Interviewer: The target is a calcineurin-like phosphoesterase domain-containing protein from Roseobacteraceae, and the binder is a nanobody.

Target sequence, numbered from its first residue: MKTWLIGCAHFGHWGIYKFTRDNGERLRPYADNPEDGDAYLMQRWQETIAPDDKVYVMGDVCISKKSLQLLEGLNGRLTLIKGNHDRFKLRDYLPYFDDILAEKEVAGCILSHRPIHPGSLPRHCFGNIHAHTHDRFVMMETAHGSVRDPRYFNTCVEVCDFRPVLLQTATNELARLNPKPPEKD

Starting binder sequence, numbered straight through: EVQLVESGGGLVQPGGSLRLSCTTSTSNYFIDDMGWYRQAPGKQRELVASILFEGSPNYADSMKGRFTISRDNARNTVFLEMNNLTTEDTAVYYCNAEVETRELGEEEYWGQGTQVTVSS

The two are predicted to dock like this:
């Protein structure tokens, strides 16, 4: 039994197949429309996640109400980390999700749909597992320029080879990059 | 950045016909709702017709039967066929679209307008 993360599936969304990265390449290059694109992501979900696995769906899962029915056949026990485009009535999600949360602390990390402002990150957490930003990363300024902030792990399918990511991969990465200071004696 | 460009306006006699078109400037977005509004001098801007991406039209009651809206999704272009025109149809006709962009989400855009004048 494993635990997975998947961010910003955008089932039923036409716009996501029109949008581009900063370099002009398409954000979702594998399809031109949600009929084909949803099927592609669902196949990658089904070949990655086993039926008894746990899944944190990191929000913005279904953009059209009709696309909610796609969740019925997907593998895993689903918990929704609610995003800004998860706007249907709560009861519309309940047939598909064991739980619906704004945030979740797990294995020393905090899960949220949007990246949490650095000043609000819990001090006891290694970092923030998030979605929302698609192909973009939370950046921090250093004396040598702007670099990716090591306290953030982006679960959006666009930066995860369009498939779910193991929770342990994300939590291990954040713990490795953000070690806690030694305890005082 | 996003621009709506109208064409097809002009001067026509009562009973005549015109075909308006409106094309968007870029393909990096999705447009579900496109349509036409008009504004005569001293009057409020009013809906003439709108059309969804899947092709469902919506007409103001006063335009029903005389005007036909259609769209070409491959070119992000909307058309308004106006038949049996009367002097009451004299107005500036504006293209409208709800454009979904990556940066701003859904935003409403307006064209500059094209003049339709119906006079004997």

Designer: Every structure and every binding effect we discuss is a computed prediction, not a laboratory measurement.

Interviewer: The first round combines four substitutions: F30S in CDR1, and T101R, R102Y and E103Q in CDR3. How does it fare?

Designer: It brings a large predicted loss, so the parent sequence stays. In the parent, the binder's F30 lies against W14 and G15 of the target. R102 packs on F19 and L27, hydrogen-bonds to the backbone of T20 and forms a salt bridge with D135, though it also sits near the like-charged R136. E103 pairs with R136, and T101 just grazes F19. The variant has no reliably modelled pose, so its contacts are unknown. Losing an aromatic ring and two charges may matter, but the four changes can't be separated.

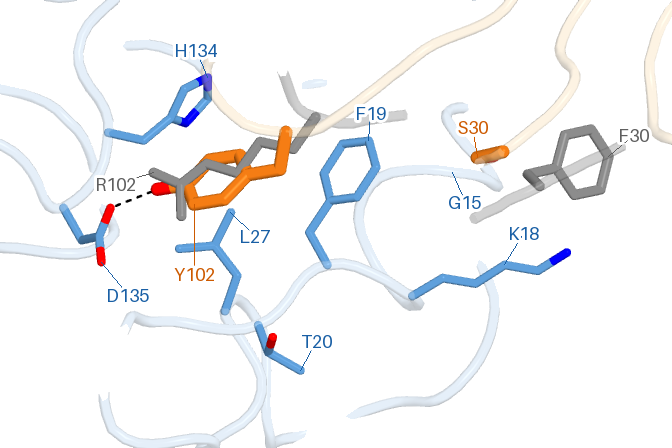
F30S and R102Y near target residues G15, K18, F19, T20, L27, H134 and D135, with the old side chains gray, the new ones orange and the target blue. Here and below, any dashes link polar atoms that lie close in one sampled model; the text goes by what most predictions agree on, which may be fewer bonds.

Interviewer: Next is F30P alone, against the same parent sequence.

Designer: This single substitution is expected to reduce affinity greatly, and it is not kept. F30 rests on W14 and G15, on a helix of the target. With P30, the model no longer places the binder with confidence. Proline lacks phenylalanine's flat aromatic ring, so a plausible reason is a poorer match to W14.

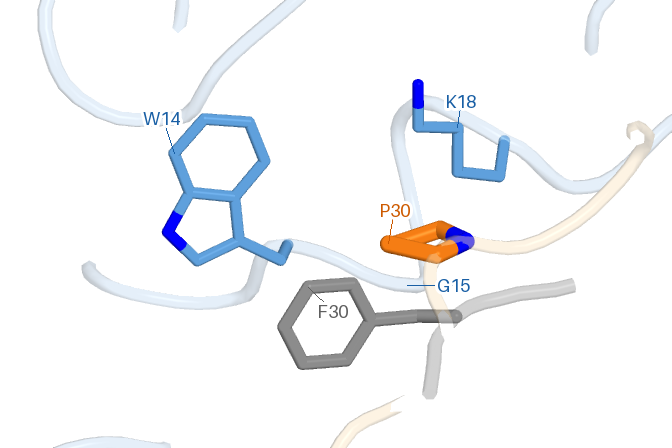
F30P laid onto the parent's pose, near target residues W14, G15 and K18.

Interviewer: What about V99I, at the start of the CDR3 stretch that meets the target?

Designer: A predicted gain, so I99 joins the parent sequence. Neither valine nor isoleucine has a steady contact with the target. Isoleucine is slightly larger and just as greasy, so it may help by filling space within the nanobody, but the contacts don't show that.

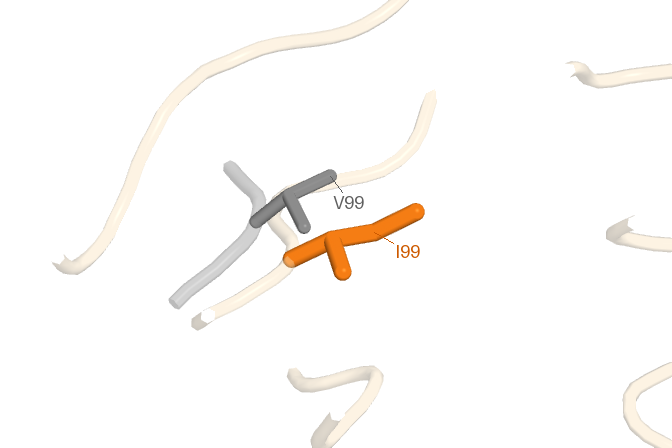
V99I in CDR3, with no target residue close enough to be drawn.

Interviewer: The following round joins N28I + F30E + T101A + R102L.

Designer: The combination carries a large predicted loss, and the parent sequence is unchanged. It replaces F30 and R102, with the contacts already described, plus N28, which lightly touches K18, F19 and T20, and T101 beside F19. No dependable pose emerges. Leucine can't carry the charge that R102 offers to D135, which may contribute, but the blame can't be assigned to one change.

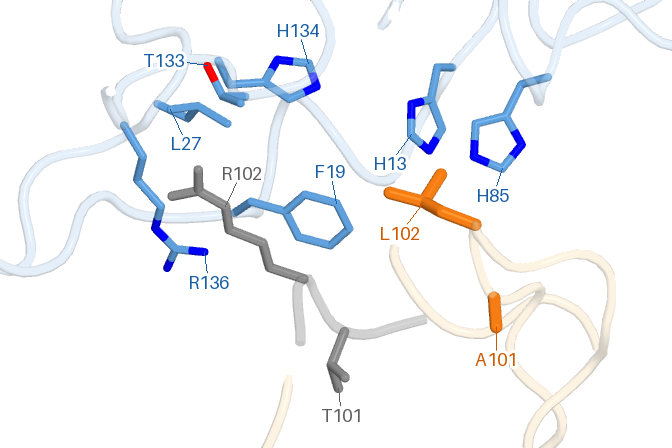
R102L and T101A laid onto the parent's pose, near target residues H13, F19, L27, H85, T133, H134 and R136.

Interviewer: G105I comes next, further along CDR3.

Designer: Affinity is expected to fall sharply, and G105 stays. Neither residue touches the target steadily. Elsewhere, the binder's F30 gains packing on F19, and its L104 on H10 and H85, yet the prediction is much poorer. Isoleucine is far bulkier than glycine and less flexible, so it may disturb the loop; the extra contacts evidently don't make up for it.

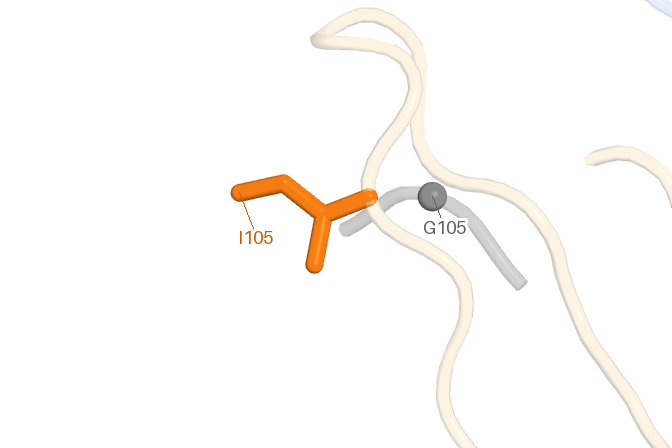
G105I in CDR3, with no target residue close enough to be drawn.

Interviewer: And S56K, in CDR2?

Designer: Essentially no predicted change, so S56 remains. Neither serine nor lysine has a steady partner on the target. The added positive charge seems to find nothing to work with here.

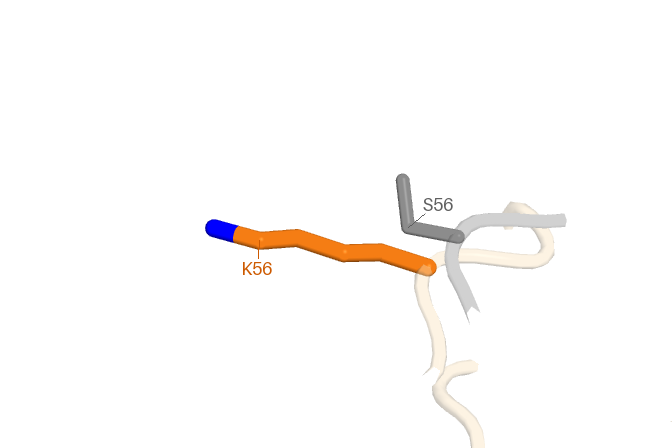
S56K in CDR2, with no target residue close enough to be drawn.

Interviewer: Now four together: E54P in CDR2, with I99V, E103D and L104M in CDR3. One of them undoes the earlier change at 99.

Designer: A predicted loss, and none of the four is adopted. D103 keeps the salt bridge with the target's R136, and the other three positions lack steady target contacts both before and after. F30 even gains packing on K18. So the contacts don't explain the decline. Going back to V99 fits with it, but the round doesn't isolate that step.

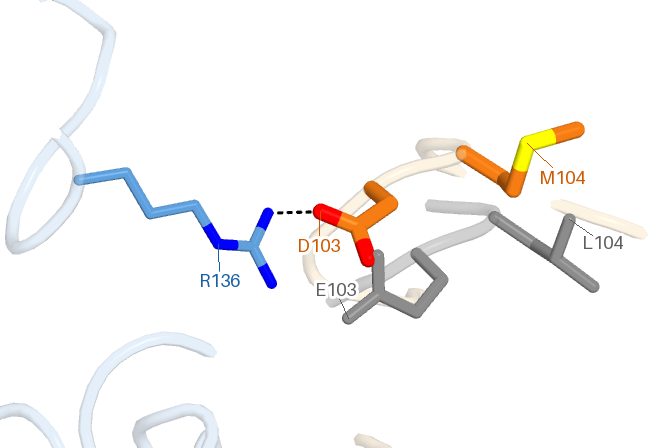
E103D and L104M in CDR3, near target residue R136.

Interviewer: N28Y is next, by itself in CDR1.

Designer: It is expected to reduce affinity, so N28 stays. The asparagine only brushes K18, F19 and T20, whereas tyrosine packs properly on T20. More contact does not bring a better prediction here. Tyrosine's bulk may cost something elsewhere, though the contacts don't show where.

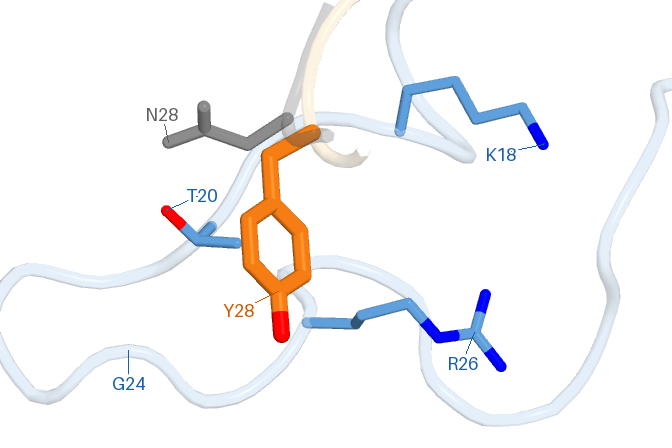
N28Y in CDR1, near target residues K18, T20, G24 and R26.

Interviewer: Same position, different side chain: N28L.

Designer: This one gives a large predicted loss, and the parent sequence holds. The light touches on K18, F19 and T20 give way to a model with no trustworthy placement. Leucine is greasy and can't hydrogen-bond through its side chain, which may suit this polar neighbourhood poorly.

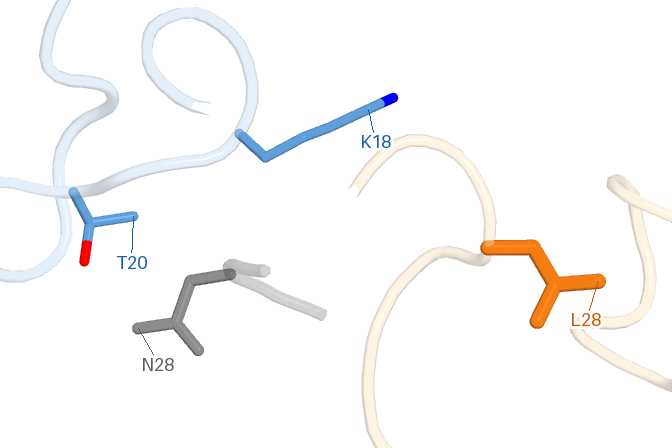
N28L laid onto the parent's pose, near target residues K18 and T20.

Interviewer: Then Y29E + F30D + F53S + T101R, across all three loops.

Designer: Predicted affinity drops heavily, and nothing is carried forward. The parent's F30 and F53 both pack on W14, one from CDR1 and the other from CDR2. Y29 lightly touches K18, and T101 touches F19. The variant's pose can't be relied on. Removing both aromatic rings that meet W14 is a likely contributor, though the other two changes can't be excluded.

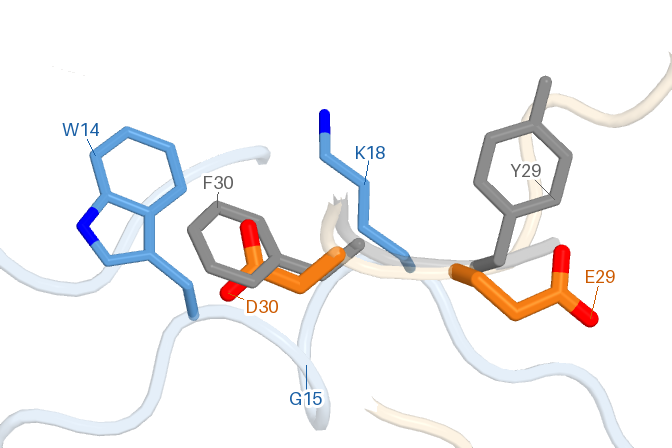
F30D and Y29E laid onto the parent's pose, near target residues W14, G15 and K18.

Interviewer: Another set of four: N28Y + Y29D + R102N + E103W.

Designer: Again the predicted loss is large, and the parent sequence survives intact. R102 and E103 are the charged pair of CDR3, meeting D135 and R136 respectively. Asparagine and tryptophan carry neither charge, and the binder isn't confidently placed. Lost charge pairing is a reasonable inference, but N28Y already lowers the prediction alone, so the cause is shared or unclear.

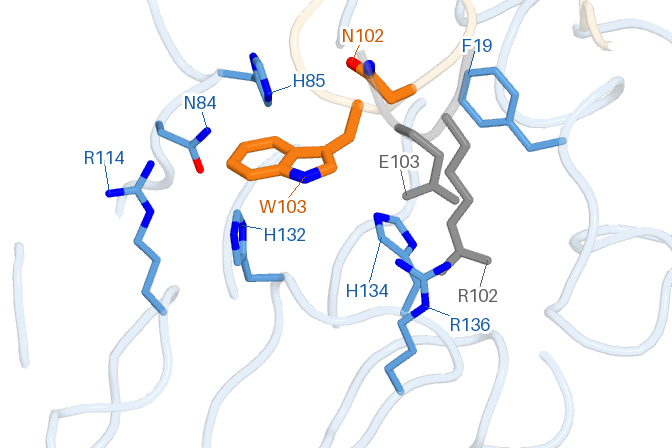
E103W and R102N laid onto the parent's pose, near target residues F19, N84, H85, R114, H132, H134 and R136.

Interviewer: How about N28E + F53Y + E100Y + E103Q?

Designer: It is expected to weaken binding severely, and the parent sequence stands. E100 hydrogen-bonds to H13 and packs on H13 and F19; E103 pairs with R136; F53 lies on W14. None of these contacts can be confirmed in the variant, whose pose is uncertain. Two acids disappear from CDR3, which may hurt beside H13 and R136. F53Y keeps an aromatic ring, so this round says little about that swap on its own.

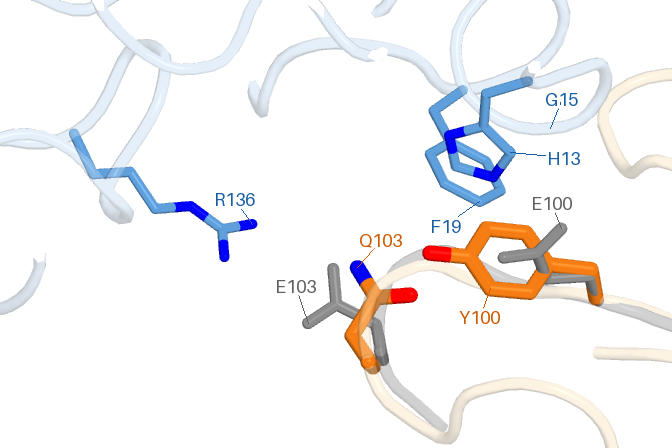
E100Y and E103Q laid onto the parent's pose, near target residues H13, G15, F19 and R136.

Interviewer: Next, N28H + Y29S in CDR1, L52K in CDR2 and E107H in CDR3.

Designer: A predicted gain, and all four enter the parent sequence. H28 packs on T20, where N28 only brushed its surroundings. S29 still lightly touches K18, while positions 52 and 107 have no steady target contact before or after. R102, itself unchanged, now also packs on R136. The closer fit around H28 may help, but the gain belongs to the set.

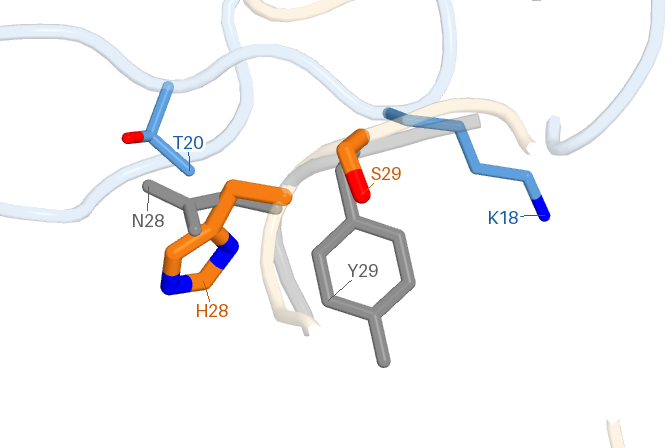
N28H and Y29S in CDR1, near target residues K18 and T20.

Interviewer: From that new parent sequence, the round is H28N + T101D + E103D + G105I.

Designer: A predicted loss, so H28 and the others stay. Oddly, N28 now hydrogen-bonds to T20, including its backbone, and packs on it. D101 still grazes F19, D103 keeps its salt bridge with R136, and F30 and L104 pick up packing on F19, with F30 also reaching K18. The contacts look richer, not poorer. G105I did badly alone earlier, so it is a suspect, but this round can't prove it.

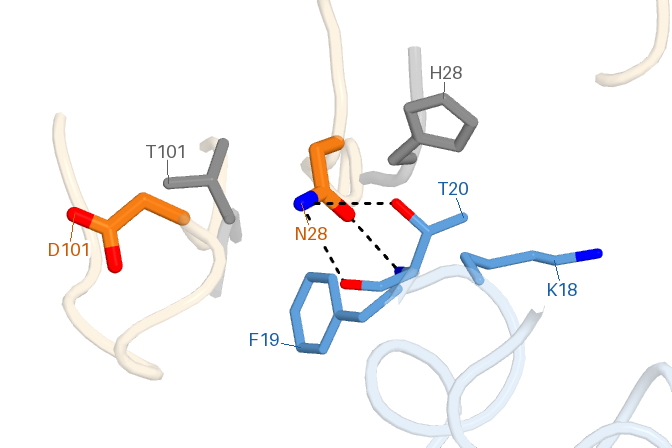
H28N and T101D near target residues K18, F19 and T20.

Interviewer: R102P, on its own?

Designer: A large predicted loss; R102 is retained. The arginine packs on F19, L27 and R136, hydrogen-bonds to the backbone of T20 and pairs with D135. Proline has no charge and no long side chain to do this, and the model finds no convincing pose.

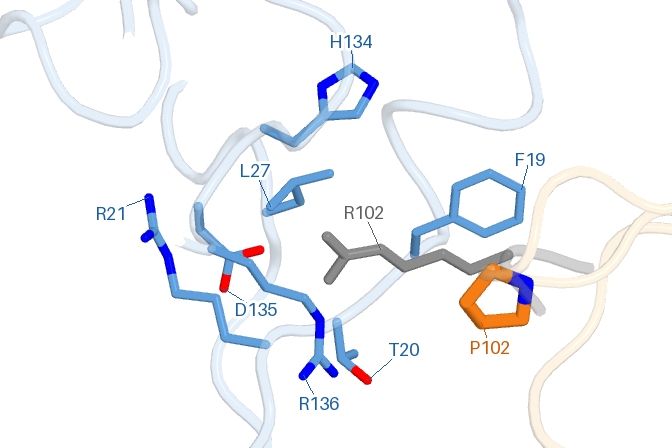
R102P in CDR3, near target residues F19, T20, R21, L27, H134, D135 and R136.

Interviewer: And R102W, which at least keeps a large side chain there?

Designer: It too is expected to reduce affinity greatly, and arginine remains. Here the pose can be read: W102 packs on F19, L27, H134 and R136, but the hydrogen bond to T20 and the salt bridge with D135 are gone. Packing alone apparently doesn't replace the polar and charged contacts.

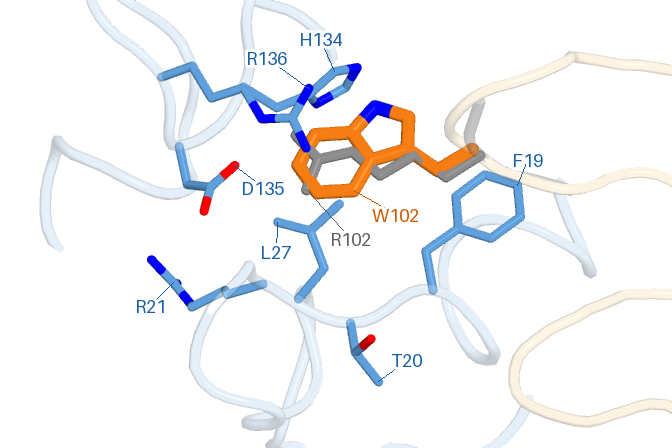
R102W in CDR3, near target residues F19, T20, R21, L27, H134, D135 and R136.

Interviewer: What does E103D do alone?

Designer: Predicted affinity hardly moves, so E103 stays. Aspartate is one carbon shorter but has the same negative charge, and the salt bridge with R136 persists. The charge probably matters more here than the exact length.

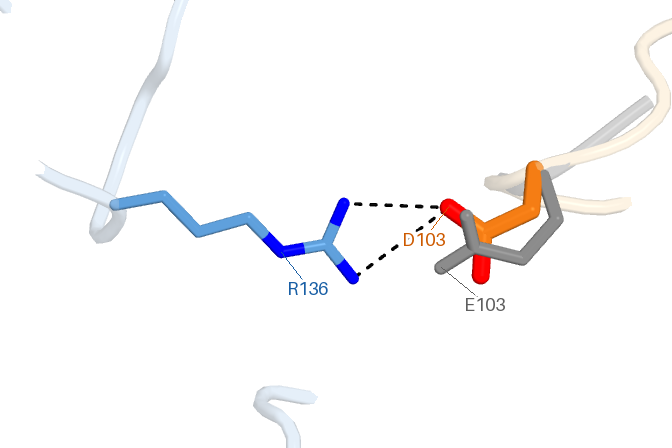
E103D in CDR3, near target residue R136.

Interviewer: Which design comes out on top?

Designer: The one carrying V99I plus N28H + Y29S + L52K + E107H. Its predicted gain over the starting binder is large, although the modelled interface is only moderately confident.

Final binder sequence: EVQLVESGGGLVQPGGSLRLSCTTSTSHSFIDDMGWYRQAPGKQRELVASIKFEGSPNYADSMKGRFTISRDNARNTVFLEMNNLTTEDTAVYYCNAEIETRELGEHEYWGQGTQVTVSS

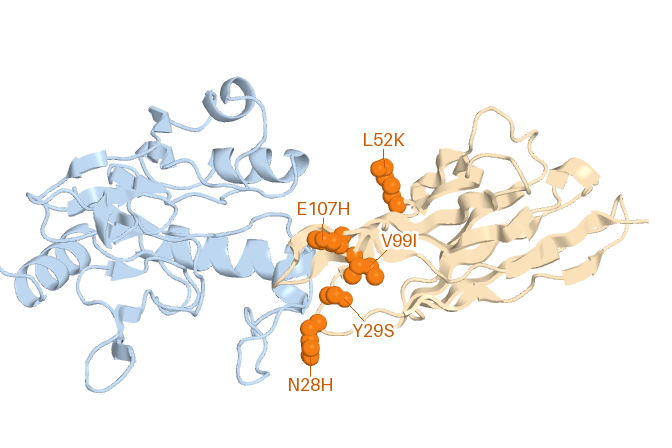
The whole final complex, with the target pale blue, the binder pale orange and the side chains that differ from the start shown as orange spheres.

Interviewer: So what does this target want from a binder?

Designer: The predictions favor a few anchors. At 102, keep arginine: it combines packing on F19 and L27 with a hydrogen bond to T20 and a salt bridge to D135, and both single replacements, proline and tryptophan, fare much worse. At 103, keep an acid for R136; glutamate and aspartate look equivalent, while glutamine and tryptophan appear only in losing combinations.

For W14, the predictions favor phenylalanine at 30. Proline fails there alone, and serine, glutamate and aspartate fail in company. F53 also packs on W14 and E100 meets H13, so keeping both is sensible, but neither was tested alone.

At 28, histidine belongs to the best design, though its own share is unknown. Leucine and tyrosine both do worse than asparagine when tested singly in the earlier parent.

Away from direct contact, isoleucine suits 99, and glycine is the safer choice at 105. Avoid judging a change by contact alone: several substitutions gain contacts and still have a poorer predicted outcome.